A minibinder for a flavobacterial peptidyl-prolyl cis-trans isomerase

The surface this binder covers runs along a helix of the target, a peptidyl-prolyl cis-trans isomerase from Flavobacteriia, and spreads onto nearby loops. It mixes hydrophobic side chains with polar and positively charged ones. Every structure and binding effect described here comes from computation, and none has been measured.

The target sequence: MKLFKSILLVALASFLTSCSEQQARKPISHSSGSFMKESIDRNKKMNAQEKETIAKIIKKDTAHIYNISEKGFWYAYKTKSTANVFPVKGDVVSFDYEVTDLYGNSIYTAAELKTQTYHVDKQNIMNGLRNGIKLMHKGDKVKFIFPSQSAYGYHGDDKKIGTNQPIICIVTLNDIKTVTPE

The starting binder, 66 residues in four helices: SEEKLRQAQDAFVQAALNAPNGEEFLKKVVEAKSAEEILELYEEWSDEYDVELSEEFEEFFEELLQ

Structure prediction before any mutation:
């Protein structure tokens, strides 16, 4: 039996045991299809406007040299150490960070967030931070500009970061504890 | 409810746009004629591109079946 059908049956059974008449063959309403197309177009336009805003901010920040990550965010080294080891999956890193909006207004201070202990690729954290930390060596301090898609996206963080909010994170990587297999 | 469907749909759309080949996948979903077709499209895309949006898709799909 194909795995795809097994996954479907498990998902439907766990959710719909009391509503056995649910059928995947049900015709999709015309209004639902129209809303999805509208949602796609709206999100694409918002992403393009965000990128344009970020490009303007970077252009004005002549004090830093910005790089573009293939993961879709921008970053600049504020301090670049002489270390040459990157965090990899399974490593345990210690880092401090602060968060602002694109205009420098504080959202979270480093004191508020406190030092983070993070198990690389073994814990859920914001995608931007997960990918950004892999660009850092011990002792680096990096300013990241995350579009909303690399931050908390549509849902935000249920605290101070709202829907579709791009953010700036200034991250200091304090330590990397490398797990060496025997 | 239509409002819950729209919220779940918008959340899924944004997540899918951030995933590999997500825009192409979503264009196919817009043209789908049934929930069964949407599920087939999702599973093909998820498998081909190693996408893990099961929570977002499940929420959307559950509302779609209401």
């Amino acid at each position: 039996m194909k795995l795809f059908k097994s996954i479907l049956l498990v998902a439907l059974a766990s959710f719909l045991t009391s509503c056995s008449e649910q059928q995947a063959r049900k015709p999709i309403s015309h209004s639902s299809g129209s809303f999805m197309k509208e949602s796609i177009d709206r999100n694409k336009k918002m992403n393009a406007q965000e990128k344009e805003t970020i490009a303007k901010i970077i252009k004005k920040d002549t004090a830093h040299i910005y790089n573009i990550s293939e993961k879709g965010f921008w970053y600049a080294y504020k301090t670049k150490s002489t270390a040459n080891v990157f965090p990899v999956k399974g490593d345990v890193v210690s880092f401090d960070y602060e968060v602002t909006d694109l205009y420098g207004n504080s959202i979270y201070t480093a004191a508020e967030l406190k030092t983070q202990t993070y198990h690389v690729d073994k814990q859920n954290i914001m995608n931007g931070l997960r990918n950004g930390i892999k660009l850092m060596h011990k002792g680096d301090k990096v300013k990241f500009i995350f579009p909303s898609q690399s931050a908390y996206g549509y849902h935000g963080d249920d605290k101070k970061i709202g829907t579709n909010q791009p953010i700036i994170c200034i991250v200091t990587l304090n330590d990397i504890k490398t797990v060496t297999p025997e | 409810s239509e409002e819950k469907l729209r919220q779940a749909q918008d959340a899924f759309v944004q997540a899918a746009l951030n995933a590999p080949n997500g825009e192409e996948f979503l264009k196919k979903v817009v043209e789908a004629k049934s929930a069964e077709e949407i599920l087939e499209l999702y599973e093909e895309w998820s498998d081909e591109y190693d996408v893990e949006l099961s929570e977002e898709f499940e929420e959307f799909f559950e509302e779609l079946l209401q």

Each variant is built on the best design so far, the incumbent, and compared with it. Mutations always refer to the binder.

What does Ile38→Val/Glu62→Arg/Leu65→Glu do? Predicted binding is about the same, and the starting design remains the incumbent. In helix 3, valine rests against the target's Ile28 as isoleucine did. In helix 4, position 62 has no lasting contact with either charge, and position 65 only grazes the target before and after, so the interface seems to change little.

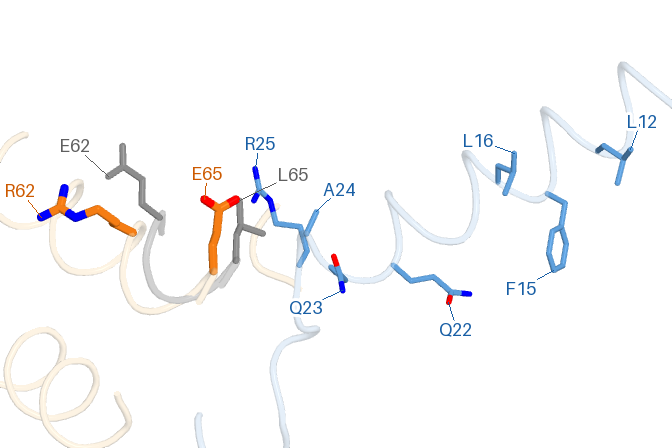
Leu65→Glu and Glu62→Arg near the target's Gln22, Gln23 and Ala24, with old side chains gray, new ones orange and target residues blue. Only one of the repeated predictions is pictured each time, with dashes for its possible hydrogen bonds; a bond that most other predictions lack is treated as absent in the text.

How does Gln14→Glu fare? It brings a predicted loss and is dropped. From helix 1, glutamine lies against the target's Tyr154 and hydrogen-bonds to Asn164. Glutamate stays by Tyr154, bonding to its backbone and touching Gly153, but the Asn164 bond goes, as does the binder's Ala11 contact with Tyr154. A neutral amide may suit this spot better than a charge.

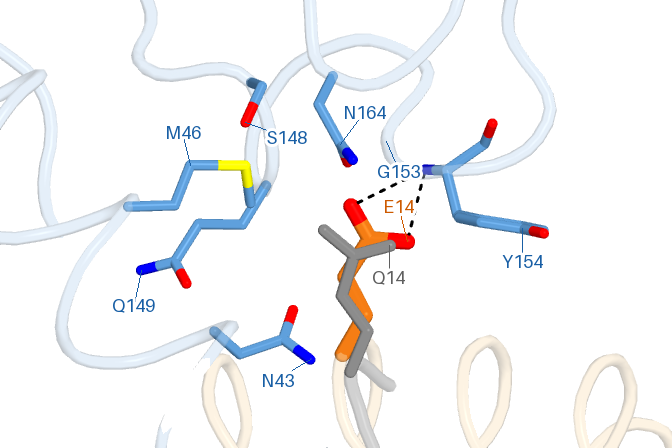
Gln14→Glu with the target's Gly153, Tyr154 and Asn164.

What follows from Asn18→Tyr/Ala19→Arg? Predicted binding is stronger, and this variant becomes the incumbent. Asn18, at the end of helix 1, engages only the target's Gln149. Tyrosine gives up a bond to that residue's backbone but spreads across Asn47, Pro147 and Gln149 and hydrogen-bonds to Glu50. Arg19, in the next loop, brushes the target where alanine made no steady contact. The pose shifts, and the binder's Glu52 pairs with the target's Arg130. The ring's wider coverage is a plausible cause, though neither mutation is tested alone.

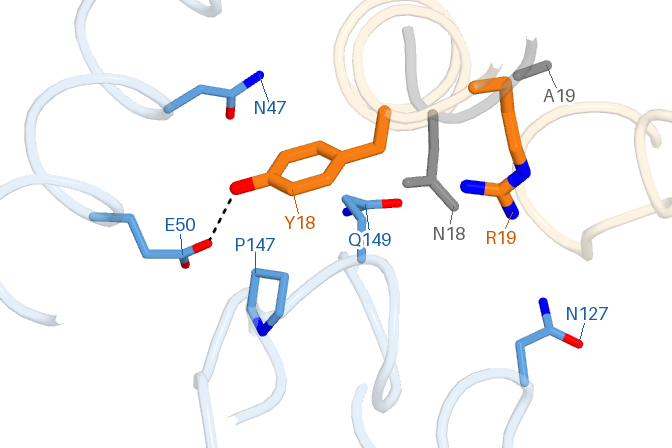
Asn18→Tyr and Ala19→Arg with the target's Asn47, Glu50, Asn127, Pro147 and Gln149.

What happens with Glu23→Asp? The predicted loss is large, and the incumbent stays. Glu23, in helix 2, lies along the target's Lys44 and forms a salt bridge with it. Aspartate keeps the charge but is one carbon shorter, so it may fall short of the lysine. The variant cannot be placed reliably on the target, which leaves that explanation unconfirmed.

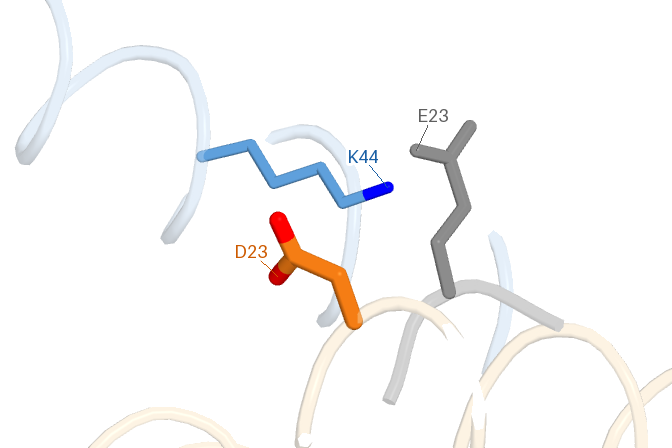
Glu23→Asp with the target's Lys44.

And Ser34→Asp? Predicted binding weakens, so serine is kept. In the loop before helix 3, it just reaches the target's Ile28, whereas aspartate leans on Arg25 without forming a salt bridge. The binder shifts, and its Leu17 leaves the target's Lys44. That rearrangement may cost more than the new contacts return.

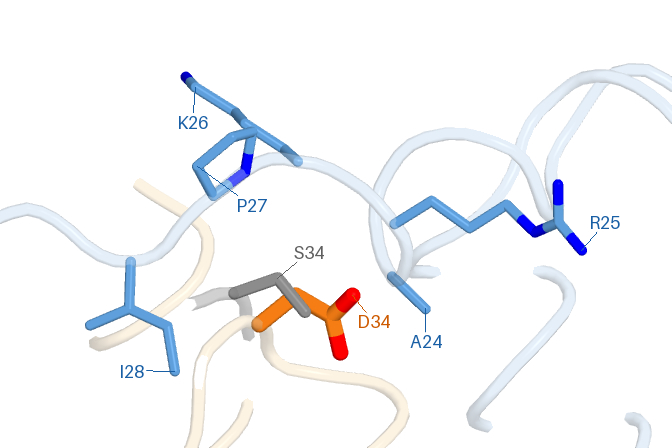
Ser34→Asp beside the target's Arg25 and Ile28.

What comes of Arg6→Lys/Ala11→Asn/Ala15→Val, all in helix 1? The result is a predicted gain, and all three are carried forward. Lys6 sits on the target's Phe35 as arginine did, and position 15 still only skims Gln149. Asn11 keeps alanine's contact with the target's Tyr154 and adds a hydrogen bond to it. That bond could explain the gain, but the pose also moves, bringing the binder's Asp10 onto Phe35 and Val13 onto Met36, so the credit cannot be assigned.

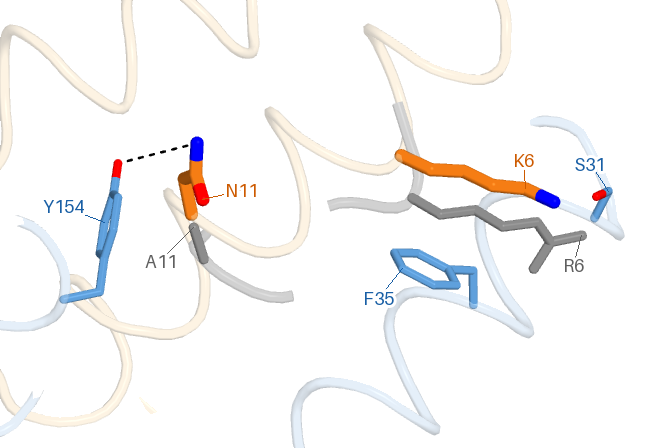
Ala11→Asn and Arg6→Lys with the target's Ser31, Phe35 and Tyr154.

How does Tyr49→Asp compare? Predicted binding is stronger, making this the new incumbent. In the loop before helix 4, tyrosine contacts the target's Lys89 and Asp121, with a hydrogen bond to the lysine. Aspartate stays against both and forms a salt bridge with Lys89, which the binder's Glu48 now also pairs with. This attraction apparently outweighs the like charge of Asp121 nearby.

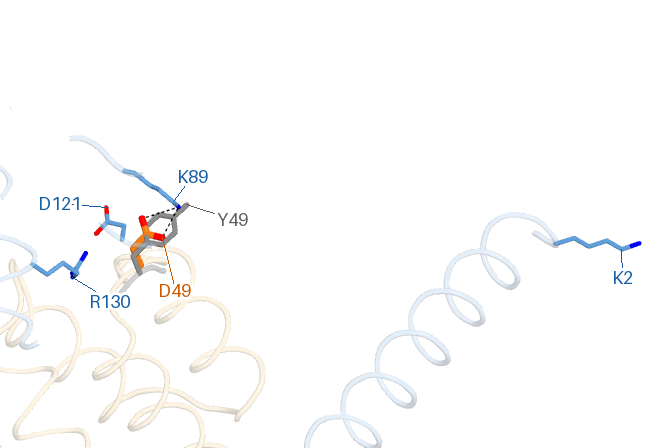
Tyr49→Asp with the target's Lys89, Asp121 and Arg130.

What is the effect of Glu56→Ile? A large predicted loss rules it out. From helix 4, glutamate hydrogen-bonds to the target's Tyr154 and His155 and lies against the tyrosine. Isoleucine cannot make those bonds and holds no contact. The binder's Asn11 also stops packing on Tyr154, suggesting that Glu56 helps organize this polar patch.

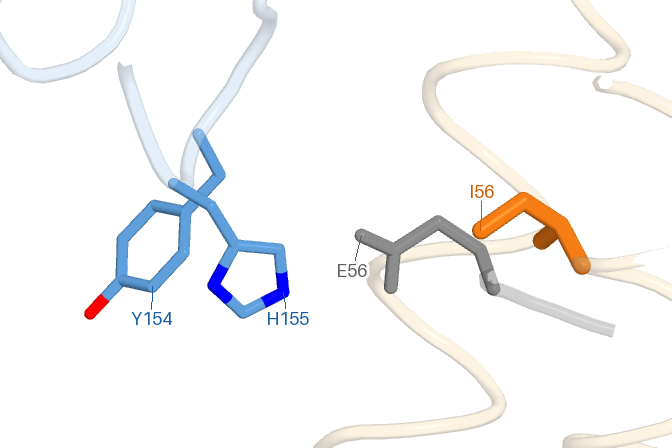
Glu56→Ile with the target's Tyr154 and His155.

Where does Asp10→Asn/Phe60→Ala/Leu64→Val lead? Predicted binding is much weaker, and none of these is kept. Asn10, in helix 1, hydrogen-bonds to the target's Ser39, Arg42 and Asn43, but lacks aspartate's salt bridge to Arg42 and its contact with Phe35. In helix 4, the smaller side chains at 60 and 64 lose the target's Met36 and Ile28, respectively, and the pose shifts. Lost charge pairing and lost hydrophobic packing could both contribute.

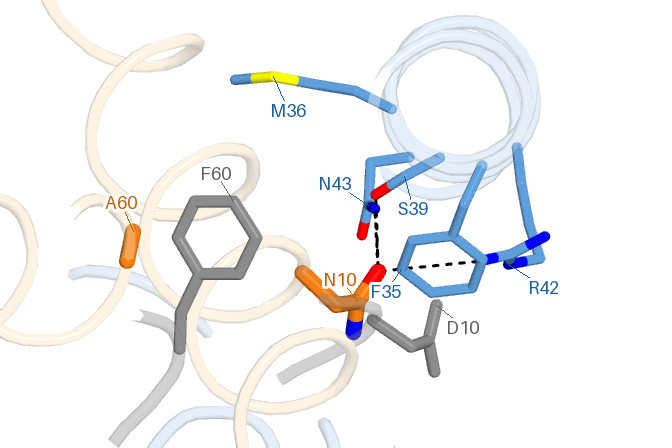
Asp10→Asn and Phe60→Ala with the target's Phe35, Met36, Ser39, Arg42 and Asn43.

What about Arg19→Glu/Gln66→Asn? The pair gives a large predicted loss and is discarded. In the incumbent, Arg19 donates a hydrogen bond to the backbone of the target's Gln149, a role glutamate cannot fill. The binder shifts, and its Tyr18 leaves the target's Gly72. Terminal Gln66 gives up only a glancing touch on the target's Lys26, so position 19 is the likelier cause.

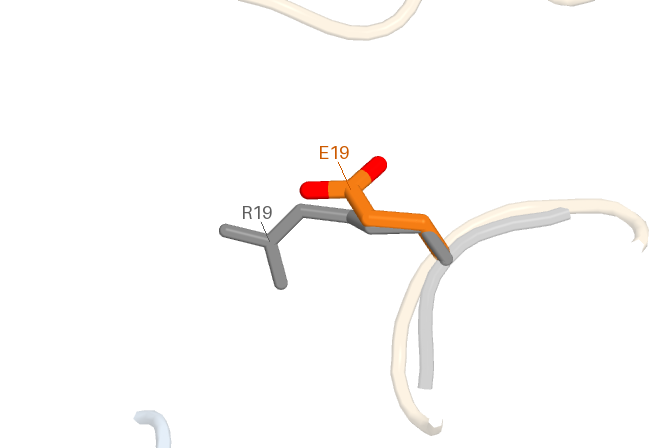
Arg19→Glu, with the old binder laid onto the new pose and no target residue close enough to draw.

How does Lys33→Glu/Glu56→Gln turn out? Predicted binding is weaker, and the incumbent stands. Loop position 33 goes from grazing the target's Pro27 to making a backbone hydrogen bond with Ile28. Gln56, although polar and close to glutamate in size, loses both Tyr154 and His155 on the target. Together with the isoleucine result, this suggests that the carboxylate itself matters, though the second mutation clouds the comparison.

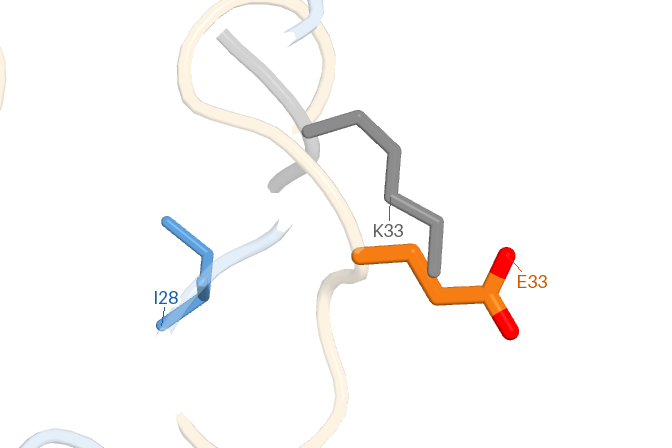
Lys33→Glu with the target's Ile28.

What does Asp47→Gln bring? The predicted loss is large, so aspartate stays. From the loop before helix 4, it forms a salt bridge with the target's Arg130, while neutral glutamine merely brushes Met1. The binder's Tyr18 and Arg19 also lose their bonds to the target's backbone, so the charge pair may steady the wider interface.

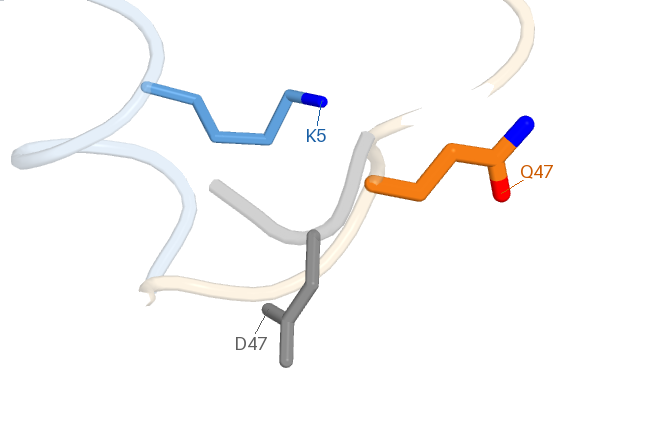
Asp47→Gln near the target's Lys5, with the old binder laid onto the new pose.

What does Leu64→Val do by itself? Predicted binding falls sharply, and leucine is retained. Leucine fits against the target's Ile28, which the shorter valine hardly reaches. Farther off, the binder's Gln14 leaves the target's Tyr154 and its Tyr18 leaves Gly72. Reach seems to matter here, and this mutation alone could account for much of the earlier triple variant's predicted loss.

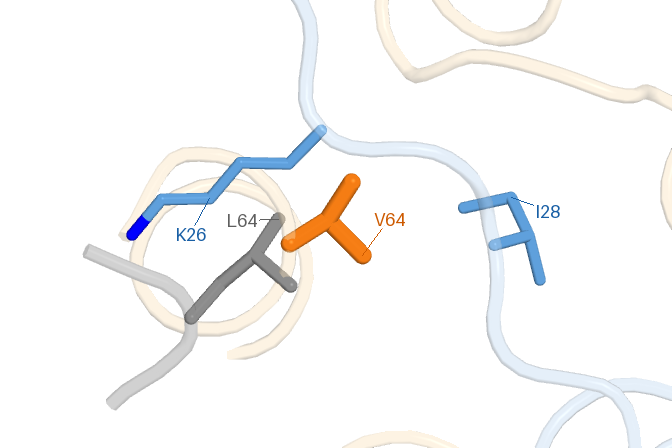
Leu64→Val with the target's Lys26 and Ile28.

How do Leu5→Ile/Asp10→Tyr/Tyr18→Trp act together in helix 1? Predicted binding is far weaker, leaving the incumbent in place. Position 5 skims the target's Ser32 either way. Tyr10 lies on the target's Arg42 and Asn43 but forfeits aspartate's salt bridge and its bond to Ser39. Trp18 keeps the target's Pro147 and Gln149 and reaches Asn47 and Lys51, yet loses tyrosine's bond to the Gly72 backbone. The added bulk does not appear to replace these specific polar interactions.

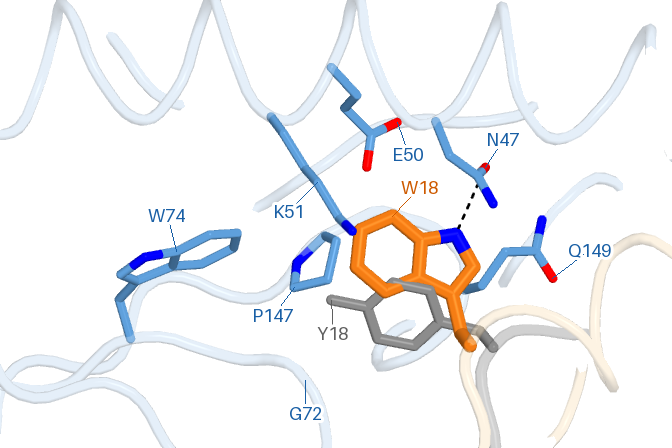
Tyr18→Trp with the target's Asn47, Lys51, Gly72, Pro147 and Gln149.

What results from Asn11→Leu/Lys33→Glu/Asp49→Tyr? There is a large predicted loss, and the variant is set aside. Leucine cannot reproduce Asn11's hydrogen bond to the target's Tyr154, nor tyrosine Asp49's salt bridge to Lys89. No dependable pose emerges, so contacts cannot settle the cause. Glu33 and Tyr49 have each appeared in variants that could be placed, which casts suspicion on Leu11 or on the combination.

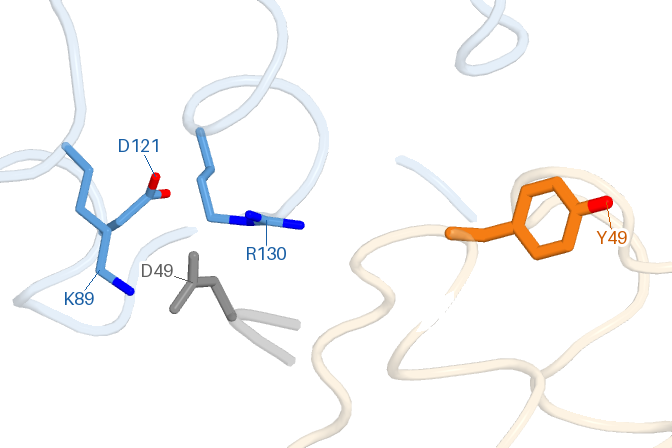
Asp49→Tyr with the target's Lys89, Asp121 and Arg130, the variant laid onto the earlier design's pose.

Where does Tyr18→Asn/Arg19→Ser leave the design? Predicted binding is much weaker, and both mutations are rejected. Asn18 bonds to the target's Gln149 but no longer covers Gly72 or Pro147, and Ser19 has no lasting contact. As the pose shifts, the binder's Asp47 and Glu48 lose their salt bridges. Small side chains seem unable to anchor this end of helix 1.

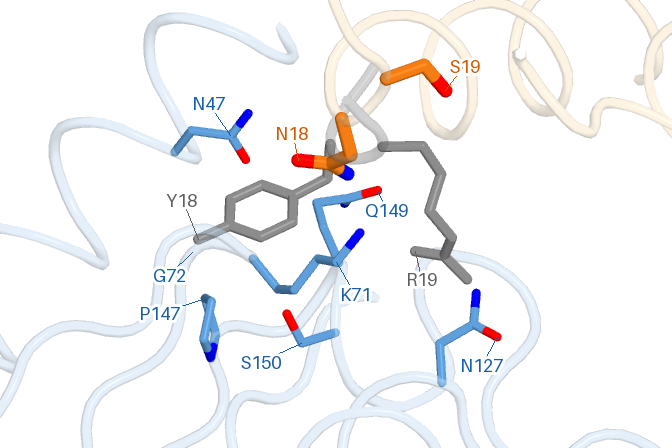
Tyr18→Asn and Arg19→Ser with the target's Gly72, Pro147 and Gln149.

What is the outcome of Glu2→Phe/Leu5→Ala/Leu65→Arg? It is a predicted loss, so the incumbent holds. These positions, near the binder's ends, give up only faint contacts with the target's Ser31, Ser32 and Lys26, which hardly explains the result. The effect may be indirect, since the pose shifts and the binder's Tyr18 and Arg19 lose their bonds to the target's backbone.

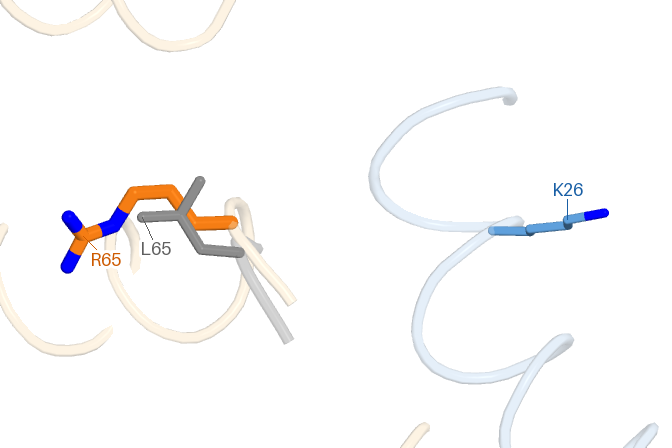
Leu65→Arg with the target's Lys26.

How does Glu52→Thr/Glu56→Met/Leu65→Tyr in helix 4 fare? Predicted binding drops steeply, and the variant is not adopted. Thr52 settles against the target's Asn127 and bonds to Asn131, where glutamate made only passing contact, while Tyr65 holds no contact. Met56 loses the target's Tyr154 and His155, and in the shifted pose the binder's Asn11 and Gln14 no longer pack on Tyr154. Losing Glu56 is the likeliest cause, in line with the other substitutions there.

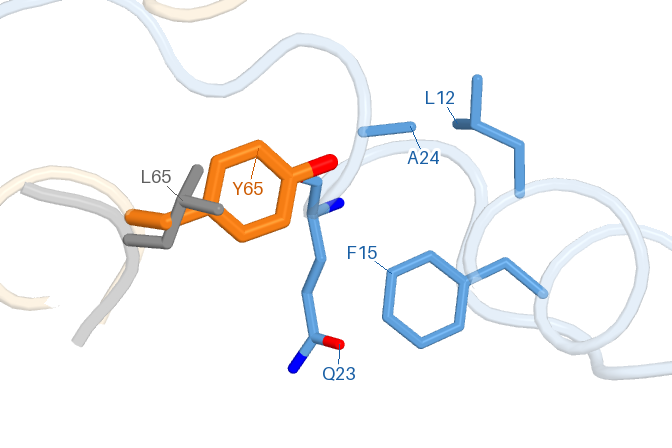
Leu65→Tyr near the target's Leu12, Phe15, Gln23 and Ala24, with the old binder laid onto the new pose.

The best design overall is the incumbent established by Tyr49→Asp, carrying Arg6→Lys/Ala11→Asn/Ala15→Val/Asn18→Tyr/Ala19→Arg/Tyr49→Asp. Its predicted binding is far stronger than the starting design's, and its interface is modelled with confidence.

Its sequence: SEEKLKQAQDNFVQVALYRPNGEEFLKKVVEAKSAEEILELYEEWSDEDDVELSEEFEEFFEELLQ

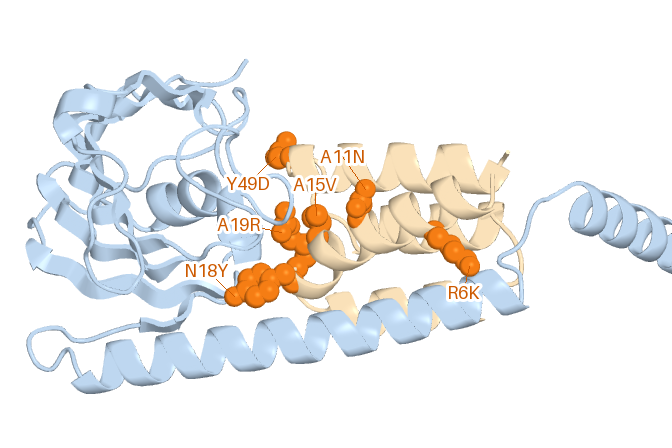
The whole final complex, with the target pale blue, the binder pale orange and side chains that differ from the start as orange spheres.

The predictions favor a hydrophobic center surrounded by well-placed polar groups. The binder's Val13, Leu26, Val29, Val30 and Phe60 cover the target's Met36 and Ile40, while Ile38 and Leu64 meet Ile28. Valine appears tolerable at 38, but 64 needs leucine's reach.

Around that center, the predictions favor acidic binder residues facing the target's basic ones: Glu23 at Lys44, Asp47 at Arg130, Glu48 and Asp49 at Lys89 and, on less direct evidence, Asp10 at Arg42. The target's Tyr154 and His155 are best served by Glu56, with the neutral amides of Asn11 and Gln14 alongside the tyrosine. The binder's Tyr18 and Arg19, only ever tested together with other changes, supply ring packing and hydrogen bonds to the target's backbone at Gly72 and Gln149.

The changes to avoid, by these predictions, are shortening Glu23 or Leu64, neutralizing Asp47 or Glu56, putting an acid at 14 or 34, and shrinking the pair at 18 and 19. An acid pays off only in certain places, and even a conservative swap can be costly where the side chain's length sets the contact.